Client: Which surface of the target does this minibinder cover? The target is the quinol monooxygenase YgiN from Actinomycetes.

Target sequence: MSLTVIAVFDAARGKEDALRTALEAMIEPSLEEPGCLAYQPYVDPSRPGSMVIIEEWTGRDALERHFGTPHFRHVARELETLLSRPFSLRHLTDAGTPPAGQVRALRGRGREEREENEGKARGRGRGW

Starting binder: GPSPADLAIKVSYENGETVLVIDFAALKDPELRRAAREQVRRLAPDPEEVEFILRIIEKMRRAA

Structure prediction before any mutation:
Amino acid sequence: MSLTVIAVFDAARGKEDALRTALEAMIEPSLEEPGCLAYQPYVDPSRPGSMVIIEEWTGRDALERHFGTPHFRHVARELETLLSRPFSLRHLTDAGTPPAGQVRALRGRGREEREENEGKARGRGRGW
Amino acid sequence: GPSPADLAIKVSYENGETVLVIDFAALKDPELRRAAREQVRRLAPDPEEVEFILRIIEKMRRAA
């Protein structure tokens, strides 16, 4: 089963172009990784300092290896000065392996989601 | 202990998704890393997800 990942980055004021450049440099090296199936950056037109990367990996092991690559380690160091708040990674739980273990349970989960810790997510500002 | 707002990585589980919010500056602090790992063990839905996220925390620490 493939793993879909959504990464969201918000630039510090005045760092929008530098963030875009840093994230764009990740594209080709990431696509060369054996377990990378897609690595697609997007810009949110309603939030010009926000970039989203939609990724697809062959599995959890591939994503873990990605974070150990030289190109990821390089960009991670750059990100410390480029972001207005901590970045987020979201991965979809495998549809065949929901937290409850059953496919039918996926529909119920949409209504009975666990409380969002997202409202307390740092971002140094509460995204708040 | 540190407040949840200060964790090196904040984890939430909703709608069949895991969301990580990753603060590289906070990852340099051993206490905030330990607290993040404890949060993962408490909140993650199964042992495979716990192990996966703990490995991500370690990789992010090394990158920080």
């Amino acid at each position: 089963m493939s793993l879909t990942v959504i990464a969201v980055f918000d630039a510090a004021r005045g760092k929008e172009d530098a963030l875009r450049t840093a994230l764009e440099a990740m594209i080709e090296p990431s696509l060369e990784e054996p377990g990378c199936l897609a690595y697609q950056p997007y810009v949110d037109p309603s939030r010009p300092g926000s970039m989203v990367i939609i990724e697809e990996w062959t599995g959890r092991d591939a994503l873990e290896r990605h974070f150990g690559t030289p190109h990821f380690r390089h960009v991670a160091r750059e990100l410390e000065t480029l972001l207005s708040r901590p970045f987020s990674l979201r991965h979809l739980t495998d549809a065949g392996t929901p937290p409850a273990g059953q496919v039918r349970a996926l529909r119920g989960r949409g209504r009975e989601e666990r409380e969002e810790n997202e409202g307390k997510a740092r971002g140094r500002g509460r995204g708040w | 202990g540190p407040s949840p707002a200060d964790l090196a990585i904040k984890v939430s589980y909703e709608n069949g998704e895991t969301v990580l919010v990753i603060d590289f500056a906070a990852l340099k602090d051993p206490e905030l890393r330990r607290a993040a790992r404890e949060q993962v063990r408490r909140l993650a839905p199964d042992p495979e997800e716990v192990e996966f996220i703990l490995r991500i925390i370690e990789k992010m620490r090394r990158a920080a």

Consultant: It covers an exposed strand and the neighbouring helices. The binder's second strand pairs with the target's backbone from Phe87 to Thr93, while its first and third helices meet the helical surface between the target's Arg60 and Glu80. All the structures and binding effects here are computed, and none is measured.

Client: What do L20M and D46N do in the first trial?

Consultant: Predicted affinity rises, making this the current lead. On the second strand, Met20 keeps leucine's backbone hydrogen bond to the target's Leu89 and adds side-chain contact with it. Loop residue Asn46 grazes the target's Thr93, where aspartate had no steady partner, and the pose shifts. The added hydrophobic contact may help, but neither mutation is tested alone.

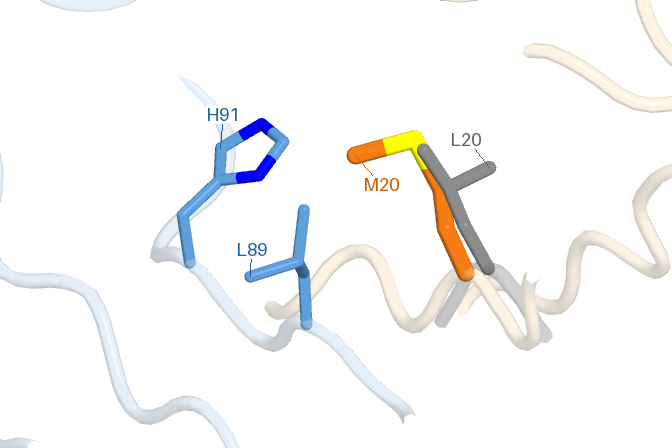
L20M beside the target's Leu89 and His91, with the old side chain gray, the new one orange and target residues blue. Here and below, any dashes link polar atoms that lie close in one sampled model; the discussion ignores those that don't recur across predictions.

Client: And F24L, in the first helix?

Consultant: Predicted affinity rises sharply, and the mutation is carried forward. Phenylalanine touched the target's Phe72, Ala76, Leu79, Glu80 and Phe87; leucine keeps only Ala76, Leu79 and Phe87. The smaller side chain probably fits this hydrophobic patch more comfortably, despite reaching fewer residues.

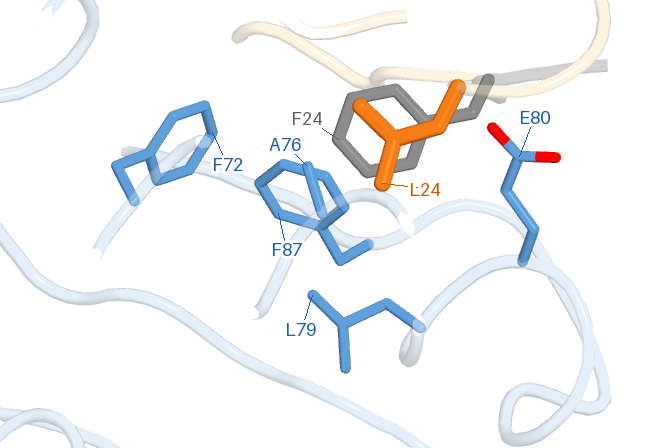
F24L among the target's Phe72, Ala76, Leu79, Glu80 and Phe87.

Client: What about I9V in the first strand, with V50A in the third helix?

Consultant: The pair raises predicted affinity and joins the current lead. Neither position steadily touches the target, before or after. Elsewhere, the binder's Met60 gains contact with the target's Phe87, and its Phe52 loses the target's Leu63. The binder may settle differently, but the contacts don't explain the gain.

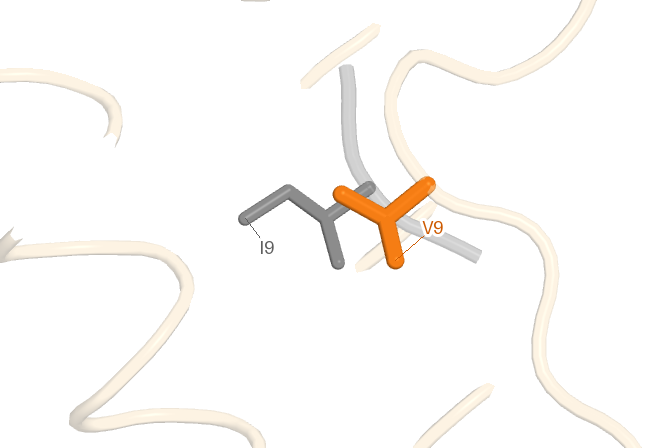
I9V, with no target residue close enough to draw.

Client: How does E48D fare, in the third helix?

Consultant: Predicted affinity is about the same, so the current lead stays. Glutamate only brushed the target's Arg60, while aspartate sits near the like-charged Asp94 of the target. Neither interaction seems to matter much.

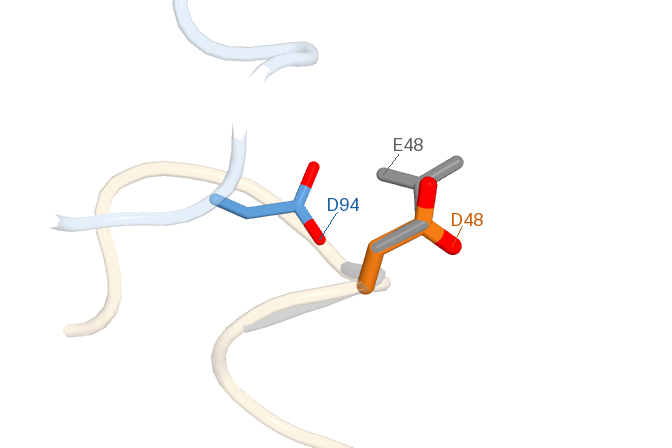
E48D near the target's Asp94, with the old binder laid onto the new pose.

Client: Suppose D23K is combined with R55H?

Consultant: Predicted affinity falls steeply. The binder adopts a different pose, with loop residue 23 leaving the target's Pro86 for Gln40 and Tyr42. In the third helix, His55 loses arginine's salt bridge to the target's Glu64, as might be expected of a shorter, mostly neutral side chain. Either mutation could be responsible.

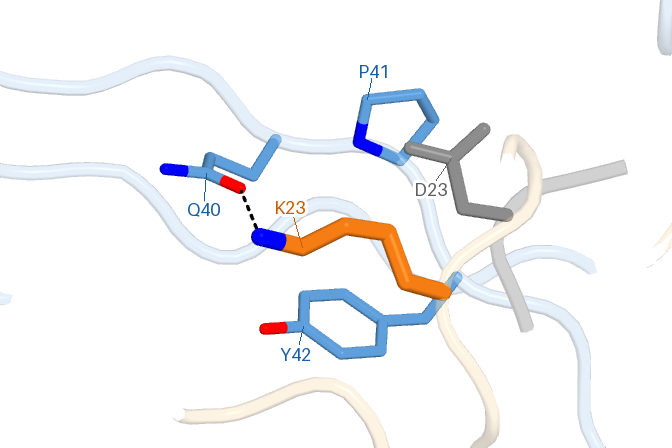
D23K by the target's Gln40, Pro41 and Tyr42, with the old binder laid onto the new pose.

Client: What happens with V19W, on the second strand?

Consultant: There is a large fall in predicted affinity. Valine rested against the target's Arg90, and with tryptophan no reliable complex emerges. The bulky ring may obstruct strand pairing.

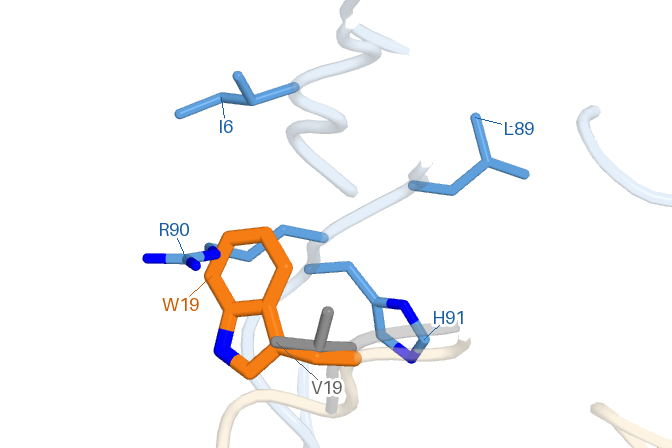
V19W laid onto the earlier pose, near the target's Ile6, Leu89, Arg90 and His91.

Client: And D23M with F52Y?

Consultant: Predicted affinity falls. The binder sits differently, with Met23 against the target's Gln40 and Tyr42 instead of Pro86. In the third helix, Phe52 lay against the target's Arg60 and His91, whereas tyrosine finds no lasting contact. Its hydroxyl may be hard to accommodate, but this trial cannot separate the mutations.

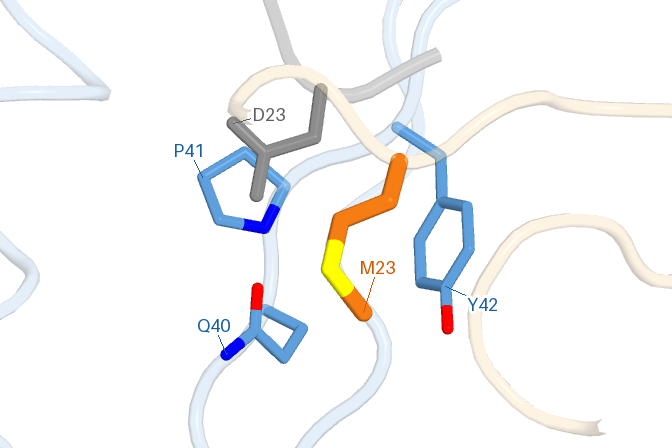
D23M by the target's Gln40, Pro41 and Tyr42, with the old binder laid onto the new pose.

Client: What does L24R do?

Consultant: It lowers predicted affinity greatly, and the binder can no longer be placed with confidence. Leucine's partners on the target, Ala76, Leu79 and Phe87, are nonpolar, so burying a charge among them is probably costly.

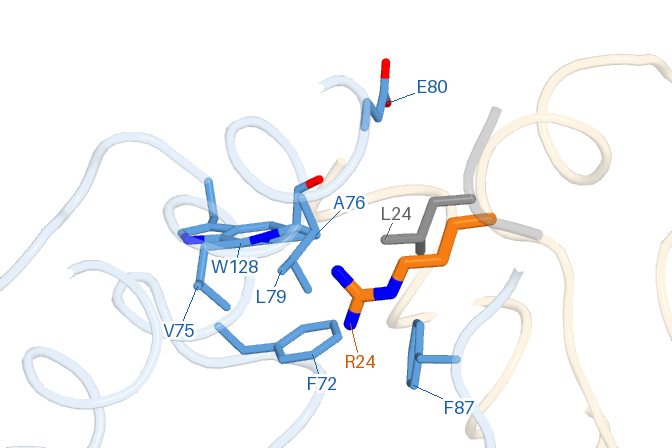
L24R laid onto the earlier pose, with target residues including Ala76, Leu79, Glu80 and Phe87.

Client: How about Y13L together with K59V?

Consultant: Predicted affinity drops a long way, and the pose changes. First-strand residue 13 trades a faint contact with the target's Thr93 for faint ones with Arg47 and Arg90. In the third helix, Lys59 lay along the target's Glu64 and Phe67, and valine holds neither. Lost reach is a plausible cause, though it is not isolated.

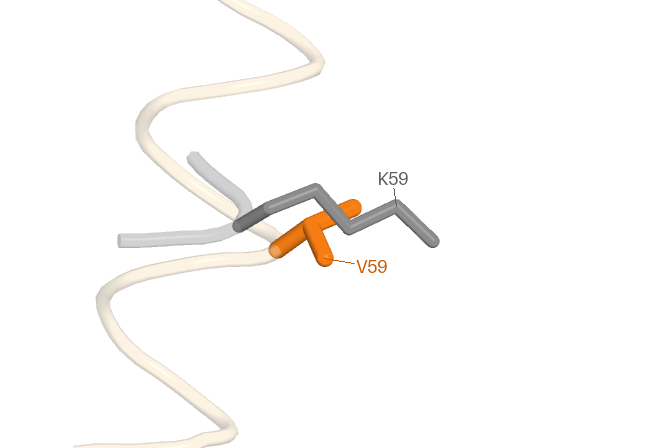
K59V, with the old binder laid onto the new pose and no target residue close enough to draw.

Client: What comes of pairing L24I with E48D?

Consultant: Predicted affinity holds roughly level, and the current lead is kept. Ile24 covers the same target patch as leucine and also touches Glu80, while Asp48 again leaves the target's Arg60 for the vicinity of Asp94. Since E48D alone is neutral, isoleucine appears a fair substitute.

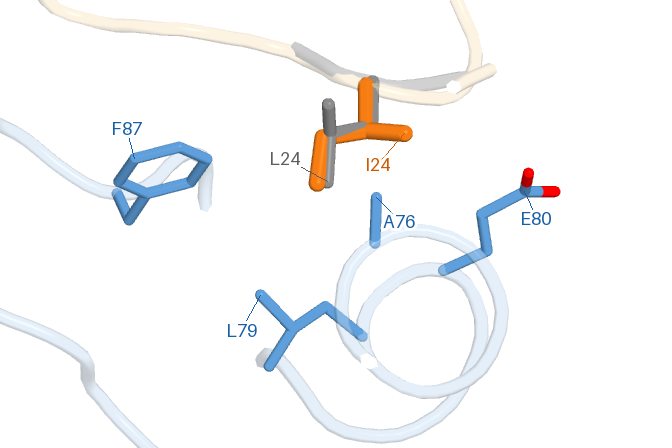
L24I against the target's Ala76, Leu79, Glu80 and Phe87.

Client: And the trial of F52I?

Consultant: Predicted affinity falls heavily. Isoleucine keeps the target's Arg60 but loses His91, the pose shifts, and the binder's Met20 side chain comes away from the target's Leu89. A flat phenyl ring seems to span this site as a branched chain cannot.

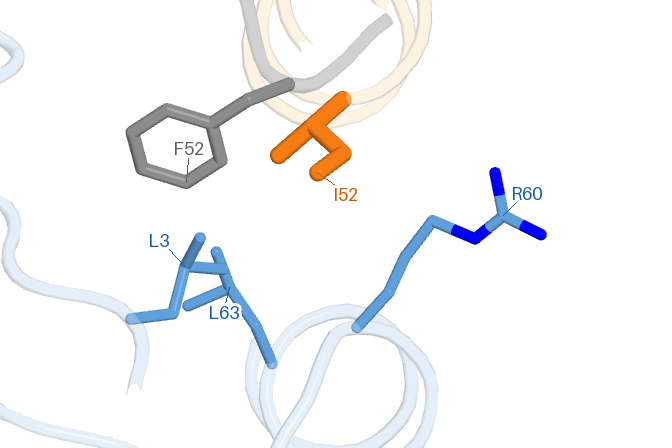
F52I near the target's Leu3, Arg60 and Leu63, with the old binder laid onto the new pose.

Client: What does D23M do by itself?

Consultant: It brings a steep fall in predicted affinity, with no dependable pose. Aspartate's contact with the target's Pro86 hardly explains that. Every variant replacing Asp23 changes or loses the pose, so it may shape the binder's turn from strand into helix.

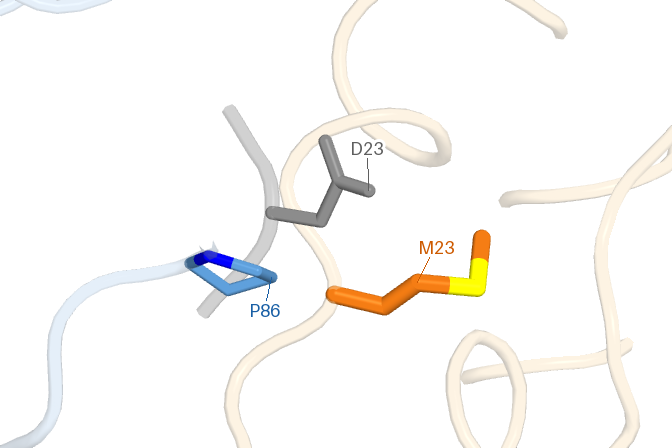
D23M laid onto the earlier pose, beside the target's Pro86.

Client: How do M20I and A63L fare together?

Consultant: Predicted affinity goes down. Ile20 keeps the backbone bond to the target's Leu89 but loses the side-chain contact. At the end of the third helix, Leu63 adds the target's Ala76 to alanine's partners, Phe72 and Arg73. Either looser strand packing or crowding at the helix tip could be the cost.

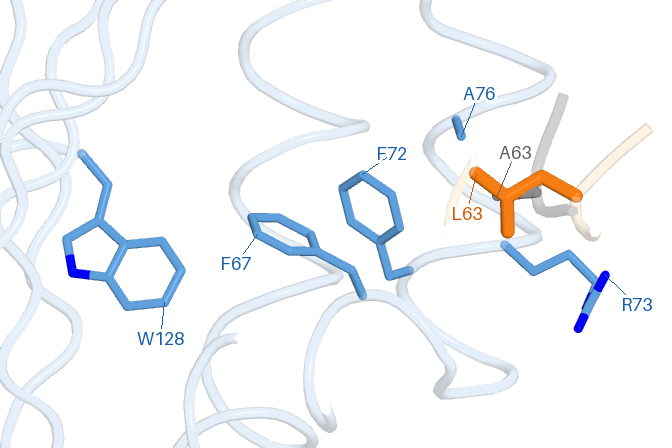
A63L with target residues including Phe67, Phe72, Arg73 and Ala76.

Client: What about F52Q plus K59T?

Consultant: Predicted affinity is far lower, and no trustworthy pose is found. The binder gives up both the ring that met the target's Arg60 and His91 and the long chain that met Glu64 and Phe67. These smaller polar replacements probably pack poorly, though their shares are unknown.

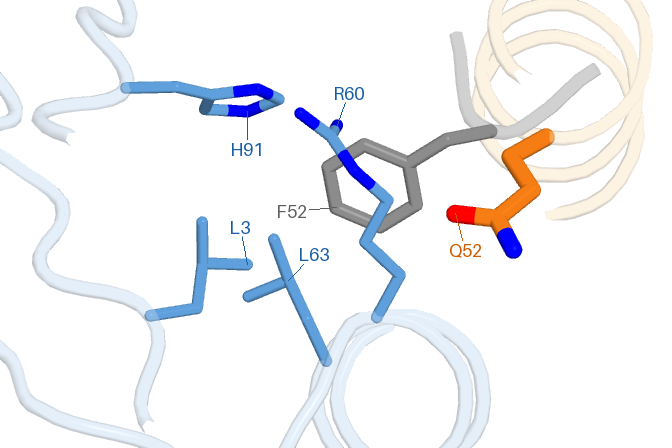
F52Q with the target's Leu3, Arg60, Leu63 and His91.

Client: And E17I with L24R?

Consultant: Again predicted affinity falls sharply, leaving the binder's placement uncertain. On the second strand, isoleucine cannot form Glu17's salt bridge with the target's Arg90. However, L24R alone causes a large fall, so this says little about position 17.

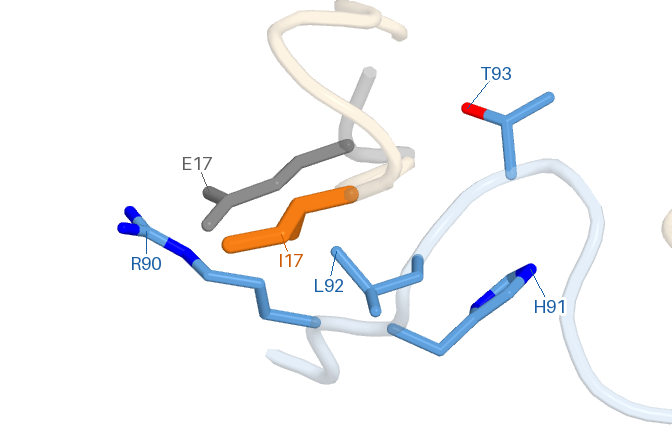
E17I laid onto the earlier pose, by the target's Arg90, His91, Leu92 and Thr93.

Client: What is the effect of V19E with M20I?

Consultant: Predicted affinity scarcely moves, so neither is adopted. Glu19 keeps valine's contact with the target's Arg90 and adds a salt bridge. Ile20 retains its backbone bond, but its side chain moves from the target's Leu89 to His91. Both may be neutral, or a gain may offset a loss.

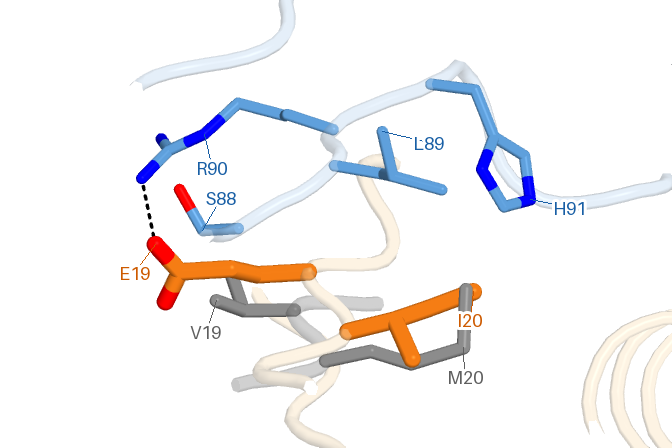
M20I and V19E along the target's Ser88, Leu89, Arg90 and His91.

Client: How does R55P do alongside A63L?

Consultant: This pair lowers predicted affinity. Pro55 still touches the target's Glu64 but forms no salt bridge, and proline tends to disrupt helices. Leu63 again reaches the target's Ala76. The binder's Phe52 regains the target's Leu63 while its Met60 loses the target's Phe87, suggesting a helix adjustment that either mutation could cause.

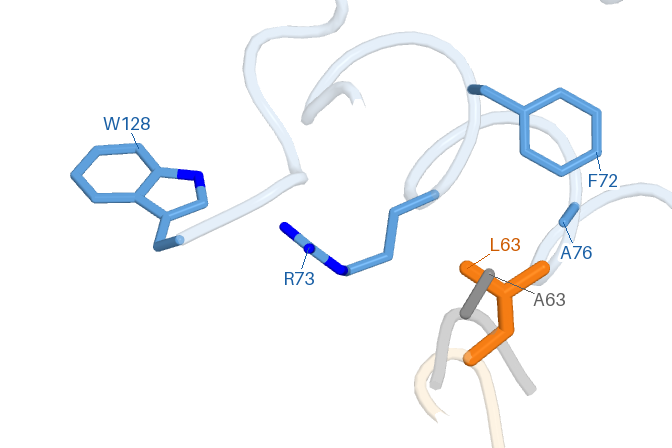
A63L near the target's Phe72, Arg73, Ala76 and Trp128.

Client: What about G16T, in the loop before the second strand?

Consultant: Predicted affinity falls. Threonine preserves the backbone-to-backbone hydrogen bond with the target's Thr93, but loses the further bond that glycine's backbone made to that residue. Glycine's flexibility probably suits this turn.

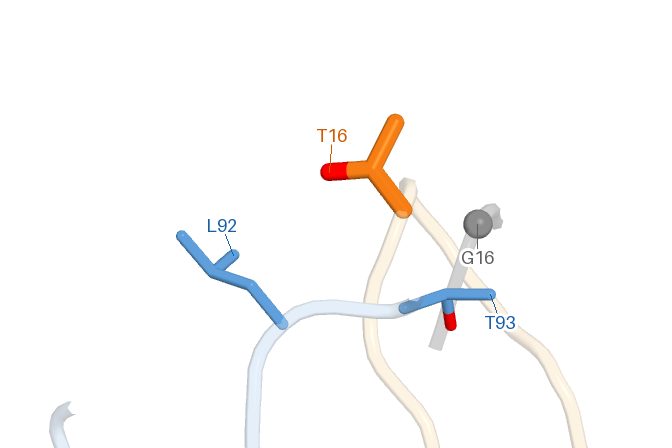
G16T beside the target's Leu92 and Thr93.

Client: And Y13L with V19R?

Consultant: The result is a fall in predicted affinity. Residue 13 still skims the target's Thr93, and residue 19 still meets its Arg90, now with a like charge. The binder's Glu17 shifts its packing from the target's Arg90 to Leu92, and its Thr18 loses hydrogen bonds to the target's Thr93. Repulsion may unsettle the strand, though Y13L could contribute.

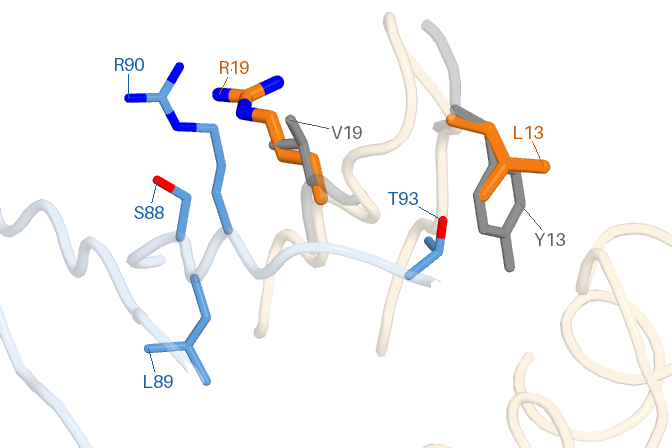
V19R and Y13L with the target's Ser88, Leu89, Arg90 and Thr93.

Client: Which design comes out best overall?

Consultant: The one from the third trial, carrying I9V, L20M, F24L, D46N and V50A. Its predicted affinity is far above that of the start, and its interface is modelled with confidence.

Final binder: GPSPADLAVKVSYENGETVMVIDLAALKDPELRRAAREQVRRLAPNPEEAEFILRIIEKMRRAA

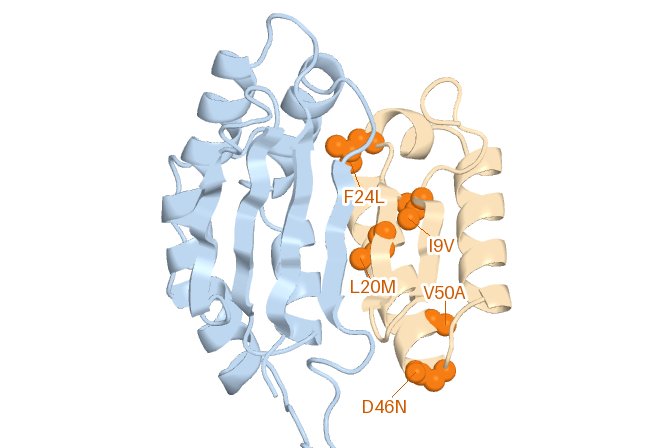
The final complex, with the target pale blue, the binder pale orange and side chains that differ from the start as orange spheres.

Client: So what does this target want from a binder?

Consultant: The predictions favor backbone pairing through binder positions 16, 18, 20 and 22, with Gly16 and Asp23 flanking the strand and, tentatively, Met20 against the target's Leu89. Facing the target's Arg90, they accept valine or apparently glutamate at 19. The clearest gain is a medium-sized aliphatic residue at 24, for the target's Ala76, Leu79 and Phe87.

On the third helix, they favor Phe52 against the target's Arg60 and His91. Paired mutations also suggest keeping long, positive Arg55 and Lys59 near the target's Glu64, and a small Ala63. They disfavor arginine at 24, tryptophan at 19 and the replacements tried at 16, 23 and 52, with less certain warnings against arginine at 19 and proline at 55.